Researcher: The target is a DUF4376 domain-containing protein from Rhizobiaceae: MAQVAQIGLDGEITYVEEDFPDFTPLPTAGDVDAERDRRIAAGFTVAGVFFQSRSDDRENISGASTAALGAMMAGALQGDFRWTGGDVDFTWIAADNSEVPLDAQGMFSLGTTAMAHKESHIRAARVLKDMEPIPADFATNPAYWP

The starting design is a 66-residue minibinder: SLRRVRILYKYIYPSGRGVPMPEQTVEVLEEEVPKLFEDLVKIGAKKVRRLQLKQIRLFVKATPIQ

In silico complex, binder last:
């Protein structure tokens, strides 16, 4: 609710109450970067399973993927779910808290998919930031994002 | 004590008088609001005369600062 002064040429002023008009500022490059980061952190899907992709999740995925590469170089085979050398099968906890068994090849594949998820969003944000003007619907139009 | 408020204001010109009208924001003490509104009205009156508008509409909204 806003107070409105209606100011005439003859100096006549009348007052009414109306809703304040909508105001949407033009998008900035910083707005695009924030949306990119939100989408990267929102998670990604591999073979119908949804995985978390917050900053700590990405660090953990990267570390496990590196270990998986090392295990494969040392001869770990498909179907070996104890490639970390532990007493139990290696699992990754998906976003719904289910435990997903991963052999070294699966863990490596999860890592490359996480990297592609991040990279594709960085590229999409670059395209948006190069537009003049940056589209007003950049955050809500799925056509701009992977 | 003196409370601060955020004042949002916008001038709306008659249709076809294509001046972009972005929202303006100022933070003032609550006691300053009547004077600010009076000043904004005076500015509106000058706009009406300078541009020979039939009318201009000044929208003002005050919100507390949290």
């Amino acid at each position: 609710m806003a107070q409105v002064a209606q100011i005439g040429l003859d100096g006549e002023i009348t007052y009414v109450e109306e809703d304040f008009p909508d105001f949407t500022p033009l998008p900035t490059a910083g707005d695009v970067d924030a949306e990119r980061d939100r989408r990267i952190a929102a998670g990604f899907t591999v073979a119908g399973v949804f995985f978390q992709s917050r900053s700590d999740d990405r660090e953990n995925i990267s570390g496990a993927s590196t270990a998986a590469l090392g295990a494969m170089m040392a001869g770990a085979l498909q179907g070996d779910f104890r490639w970390t050398g532990g007493d139990v099968d290696f699992t990754w906890i998906a976003a719904d808290n289910s435990e997903v068994p991963l052999d070294a090849q699966g863990m490596f594949s999860l890592g490359t998919t996480a990297m592609a998820h991040k990279e594709s969003h960085i590229r999409a944000a670059r395209v948006l930031k190069d537009m003049e003007p940056i589209p007003a619907d950049f955050a809500t139009n799925p056509a701009y994002w992977p | 004590s003196l409370r601060r408020v955020r004042i949002l204001y916008k001038y709306i010109y008659p249709s076809g008088r294509g001046v972009p009208m972005p929202e303006q924001t100022v933070e003032v003490l609550e006691e300053e609001v009547p004077k600010l509104f009076e000043d904004l009205v005076k500015i509106g009156a000058k706009k009406v005369r300078r541009l020979q508008l039939k009318q201009i509409r000044l929208f003002v909204k005050a919100t507390p600062i949290q």

Where do they meet?

Modeller: Binder residues 54 to 60 form a strand that pairs with the target's first strand, through backbone hydrogen bonds to Gln3, Ala5, Ile7 and Leu9. Binder Arg57 makes a salt bridge with target Glu18, and several binder side chains gather around target Phe20. All structures and outcomes here are computed, and none is measured.

Researcher: The first round is p.Lys61Tyr. Binder Lys61 rests against target Phe20. Does the replacement improve complementarity?

Modeller: No, predicted binding worsens. The variant cannot be placed reliably, so its contacts offer no explanation. The starting design stays.

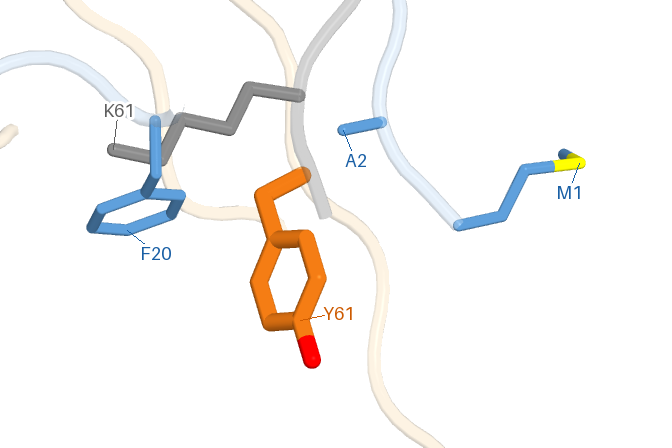
The p.Lys61Tyr site with target Met1, Ala2 and Phe20, showing the old side chain in gray, the new in orange and target residues in blue. Here and below, any dashes link polar atoms that lie close in one sampled model; the text goes by what most predictions agree on, which may be fewer bonds.

Researcher: Next come p.Arg3Tyr, p.Tyr9Phe and p.Lys46Arg together. Binder Tyr9 grazes target Phe20, and the other two make no lasting contact. How should this variant rank?

Modeller: Above the starting design in the predictions, so all three carry forward. No new side chain holds the target steadily. Elsewhere, binder Arg6 reaches target Phe20, and binder Leu8 and Pro20 reach target Phe23, while the backbone bond to target Leu9 and some packing on Ile7 disappear. The benefit may be indirect, and no single replacement can be credited.

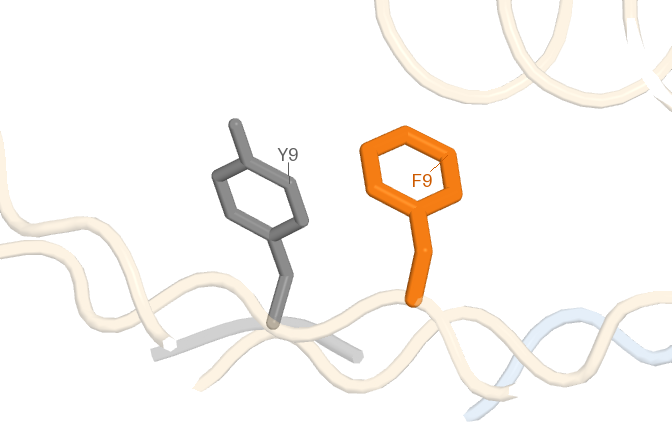
The p.Tyr9Phe site, with the old binder laid onto the new pose and no target residue near enough to draw.

Researcher: Binder Lys54 now just brushes target Gly8 and Leu9. Tell me plainly whether p.Lys54Met helps or harms.

Modeller: It harms predicted binding and is dropped. Met54 lies against target Arg38, and binder Tyr13 gains target Ala34 and Glu35, but contacts with target Phe23 and Gly8 are lost. Those losses may outweigh the gains.

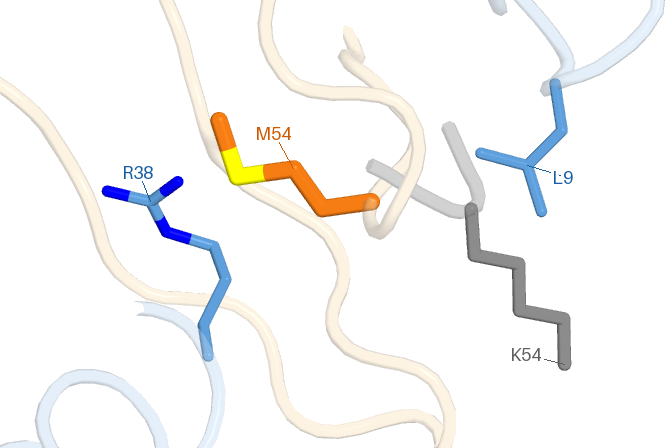
The p.Lys54Met site with target Leu9 and Arg38, the old binder laid onto the new pose.

Researcher: Binder Val60 makes a backbone hydrogen bond with target Gln3. Does p.Val60His do anything to binding at all?

Modeller: Yes, it greatly strengthens predicted binding, giving a new best design so far. His60 keeps the same bond. Binder Tyr13 settles against target Ala34 and Glu35, hydrogen bonding to the latter, while some packing on target Phe23 and Ile7 goes. Histidine may favor a pose that engages the target's helix, though its own contacts don't show why.

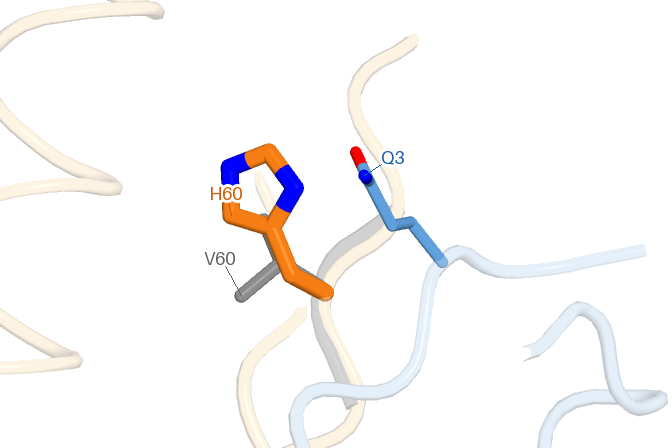
The p.Val60His site with target Gln3, the old binder laid onto the new pose.

Researcher: In this design, binder Val19 touches target Asp31 and Phe138, binder Met21 touches target Ala139, and binder Ala45 skims target Ile7. How would it fare with p.Val19Ile, p.Met21Leu and p.Ala45Leu?

Modeller: Far worse, by prediction. Ile19 keeps valine's partners, Leu21 shifts to target Thr140, and Leu45 reaches target Ile7, Gly11 and Ile13. Binder Phe37 loses target Ala5. The added bulk may disturb the fit, but this round cannot separate the three.

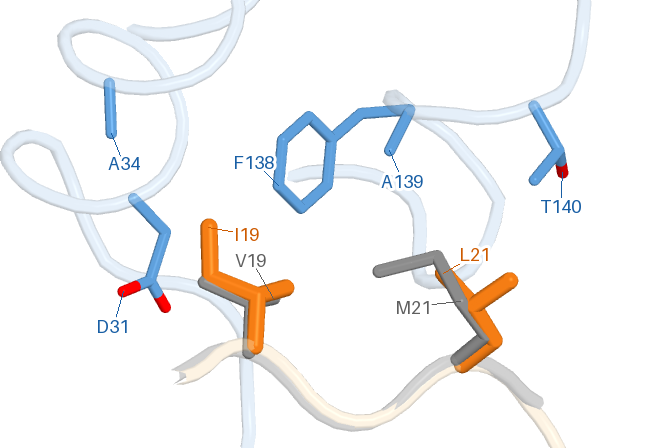
The p.Val19Ile and p.Met21Leu sites with target Asp31, Ala34, Phe138, Ala139 and Thr140.

Researcher: Take p.Val19Ile alone, where valine meets target Asp31 and Phe138. Does it tend to improve or spoil binding?

Modeller: It is predicted to spoil it badly. Ile19 touches target Pro133 instead, and binder Tyr13 and Met21 lose packing. Isoleucine is just one carbon larger, which suggests that this spot suits valine's size closely.

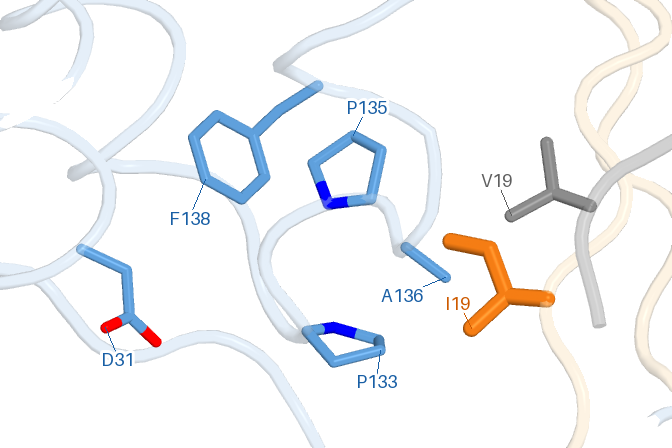
The p.Val19Ile site with target Asp31, Pro133, Pro135, Ala136 and Phe138.

Researcher: And p.Met21Leu alone, where methionine lies against target Ala139? Does that give a better fit?

Modeller: No, modelled binding worsens sharply. Leu21 finds no stable partner, and binder Tyr13 leaves target Ala34 and Glu35. A flexible, unbranched methionine may reach Ala139 in a way that leucine cannot.

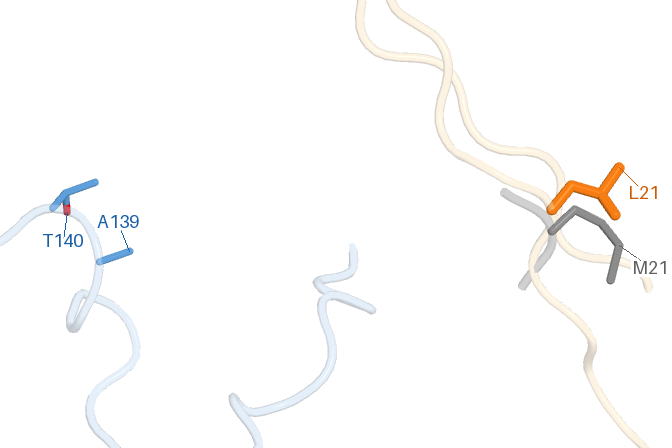
The p.Met21Leu site with target Ala139 and Thr140.

Researcher: Now p.Val19Ile and p.Met21Leu come with p.Pro20Tyr. Binder Pro20, between those two positions, sits against target Thr24 and Pro25. Where does this rank?

Modeller: Below the best design so far in the predictions. Tyr20 keeps proline's partners and adds target Pro21. Ile19 holds target Asp31 and Phe138, Leu21 moves to target Thr140, and binder Val41 gains target Ile13. The drop is milder than with either neighboring replacement alone, so the broad tyrosine ring may partly compensate.

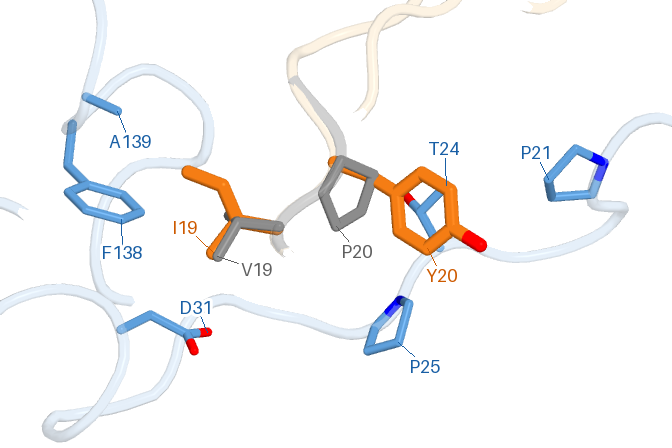
The p.Pro20Tyr and p.Val19Ile sites with target Pro21, Thr24, Pro25, Asp31, Phe138 and Ala139.

Researcher: This round combines p.Pro20Tyr, p.Ala45Leu and p.His60Val. The old residues respectively touch target Thr24 and Pro25, graze Ile7, and bond to the Gln3 backbone. Help or harm?

Modeller: Harm, the predictions say. Tyr20 lies against target Pro21 and Phe23, Leu45 reaches target Ile7, Gly11 and Ile13, and Val60 keeps the backbone bond. Binder Tyr13 loses target Ala34 and Glu35. That would fit with undoing the earlier histidine gain, although the other replacements may contribute.

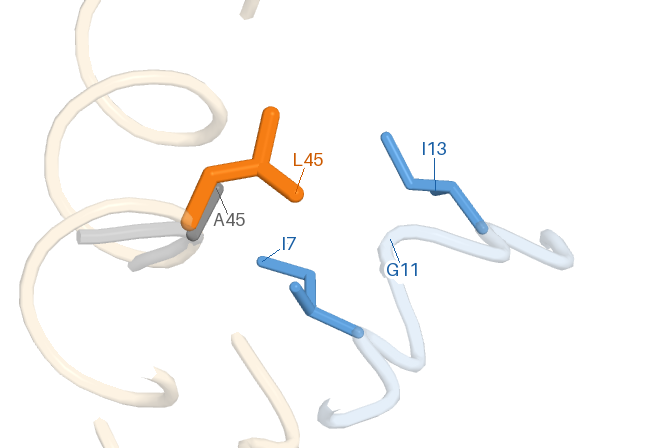
The p.Ala45Leu site with target Ile7, Gly11 and Ile13.

Researcher: Binder Arg49, in the helix, only brushes target Leu9. Does p.Arg49Lys have any effect?

Modeller: Yes, it greatly weakens predicted binding. Lys49 keeps both the charge and the faint contact, so nothing local explains this. The interface reverts toward its earlier arrangement, regaining packing on target Phe23 and Ile7 while binder Tyr13 leaves target Ala34 and Glu35.

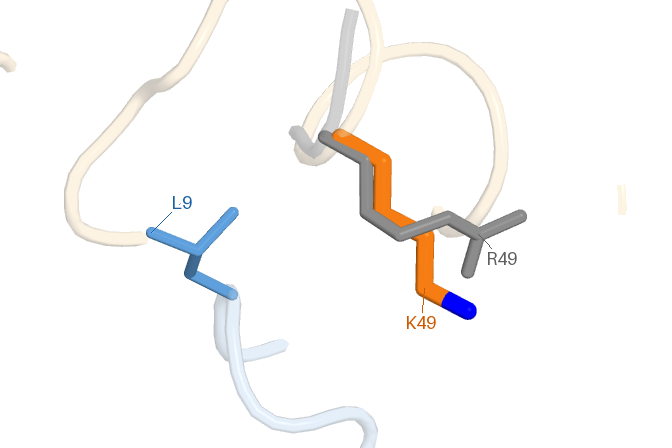
The p.Arg49Lys site with target Leu9.

Researcher: Binder Ala45 is at the very edge of contact with target Ile7. Were the binder to carry p.Ala45Gly, how would it fare?

Modeller: It is expected to do much worse than the best design so far. Gly45 still skims Ile7, and binder Arg17 gains packing on target Asp31, so the contacts don't account for the drop. Glycine's flexibility may destabilize the binder's helix.

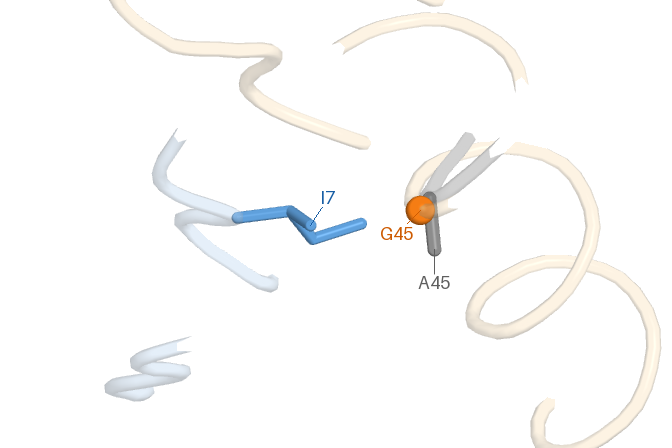
The p.Ala45Gly site with target Ile7.

Researcher: Binder Glu23, in a loop, leans on target Phe20. Would p.Glu23Tyr improve binding or spoil it?

Modeller: It spoils it severely in the predictions. No trustworthy arrangement of the complex emerges, leaving the cause uncertain. As at binder position 61, offering tyrosine to Phe20 brings no predicted benefit.

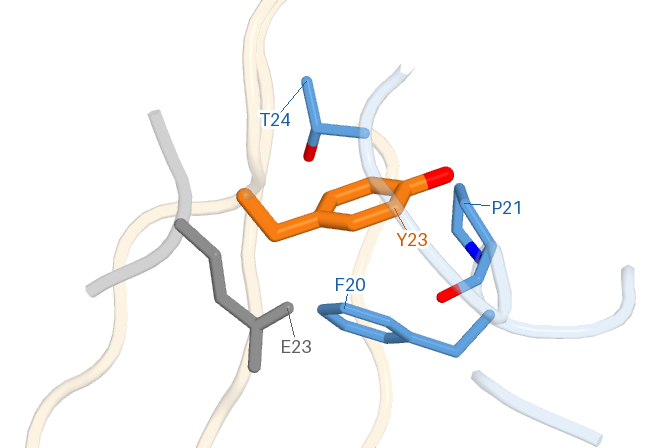
The p.Glu23Tyr site with target Phe20, Pro21 and Thr24, the variant laid onto the earlier design's pose.

Researcher: Binder Gly44, also in the helix, makes glancing contact with target Ile7. Does p.Gly44Glu improve complementarity?

Modeller: No, computed binding is far worse. Glu44 presses against Ile7 and a few contacts appear elsewhere, but binder Leu58 loses its packing on target Ala5, and binder Lys61 loses target Ala2. A larger, charged side chain beside hydrophobic Ile7 may unsettle the paired strands.

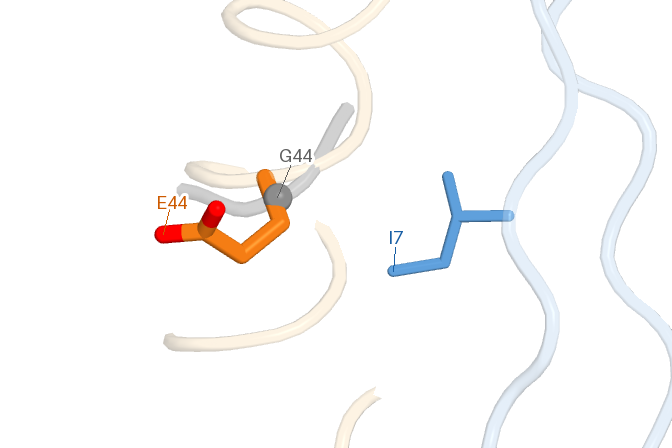
The p.Gly44Glu site with target Ile7.

Researcher: Binder Arg17 touches target Gly30 and forms a salt bridge with target Asp31. How should p.Arg17Leu rank?

Modeller: Far below the best design so far, as modelled. Leu17 has no persistent contact, and binder Tyr13 loses target Ala34 and Glu35. Leucine cannot pair with aspartate, so the salt bridge probably helps hold this part of the binder against the target's helix.

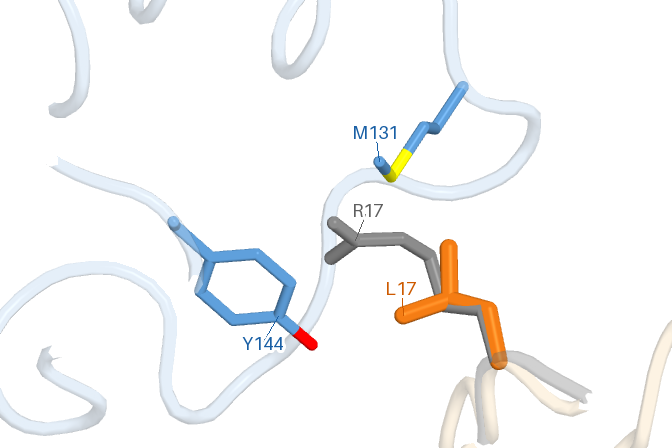
The p.Arg17Leu site with target Met131 and Tyr144, the old binder laid onto the new pose.

Researcher: Binder Tyr13 lies across target Ala34, Glu35 and Arg38, with a hydrogen bond to Glu35. Does p.Tyr13Gln help or harm?

Modeller: It does great harm to predicted binding. Gln13 fails to hold the target, binder Arg17 loses target Gly30 and its salt bridge, and binder Val19 loses target Asp31. Glutamine can hydrogen bond but lacks the ring's reach and flat surface. Positions 13 and 17 appear to support each other.

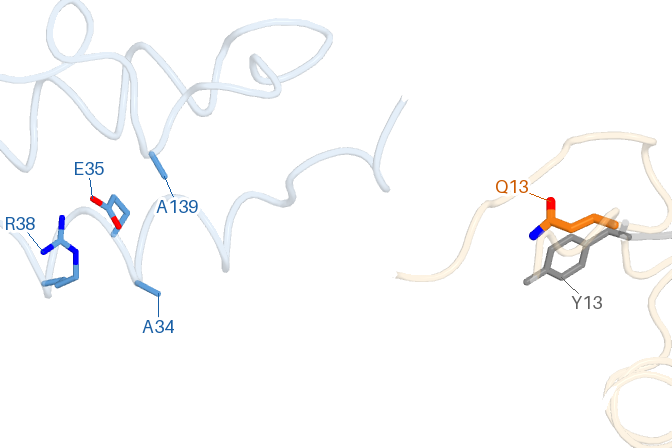
The p.Tyr13Gln site with target Ala34, Glu35, Arg38 and Ala139.

Researcher: Consider p.Pro22Val, p.Arg57Lys and p.Leu58Trp together. Binder Pro22 grazes target Ala136. Binder Arg57 touches target Val4, hydrogen bonds to Gln6 and pairs with Glu18, while binder Leu58 meets target Ala5 through packing and a backbone bond. Do they change binding?

Modeller: Yes, predicted binding is much weaker, and the complex has no dependable structure. Lysine may not reproduce arginine's bonding, or tryptophan may crowd the strands, but no replacement is isolated.

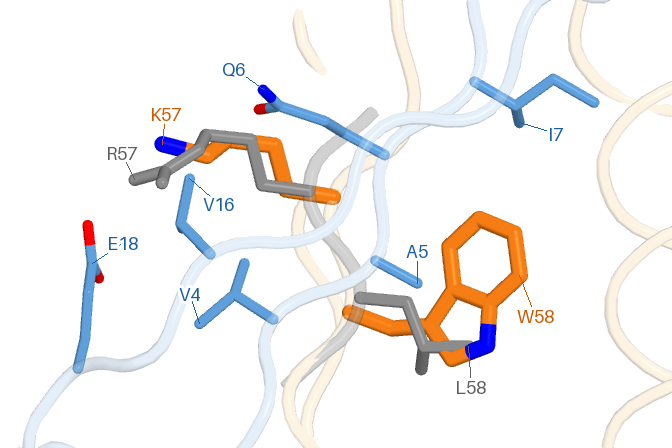
The p.Arg57Lys and p.Leu58Trp sites with target Val4, Ala5, Gln6, Ile7, Val16 and Glu18.

Researcher: Which design comes out best overall?

Modeller: The one from round four, carrying p.Arg3Tyr, p.Tyr9Phe, p.Lys46Arg and p.Val60His. It is predicted to bind far better than the start, with a confidently modelled interface: SLYRVRILFKYIYPSGRGVPMPEQTVEVLEEEVPKLFEDLVKIGARKVRRLQLKQIRLFHKATPIQ

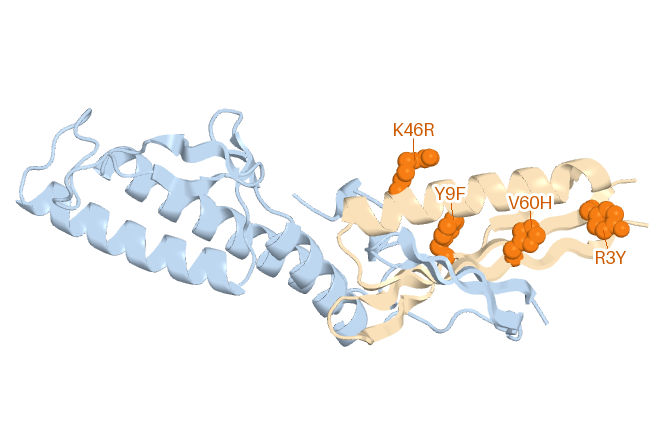
The final complex, with the target pale blue, the binder pale orange and side chains that differ from the start as orange spheres.

Researcher: What does this target want from a binder?

Modeller: The predictions favor a strand paired with target Gln3, Ala5 and Ile7, with histidine over valine at binder position 60. On that strand, binder Arg57 pairs with target Glu18 and binder Phe59 rests on target Phe20 and its neighbors, though neither is tested alone.

They also favor a grip on the target's helices: an aromatic hydrogen-bond donor at binder position 13 for target Glu35, arginine at 17 for Asp31, compact valine at 19 for Phe138, and flexible methionine at 21 for Ala139. Binder Gly44, Ala45, Arg49 and Lys54 are best kept, faint as their contacts are.

The predictions argue against tyrosine at binder positions 23 and 61, glutamate at 44 and glycine at 45. Even conservative replacements at 19, 21 and 49 are costly, and extra contacts alone do not ensure better predicted binding.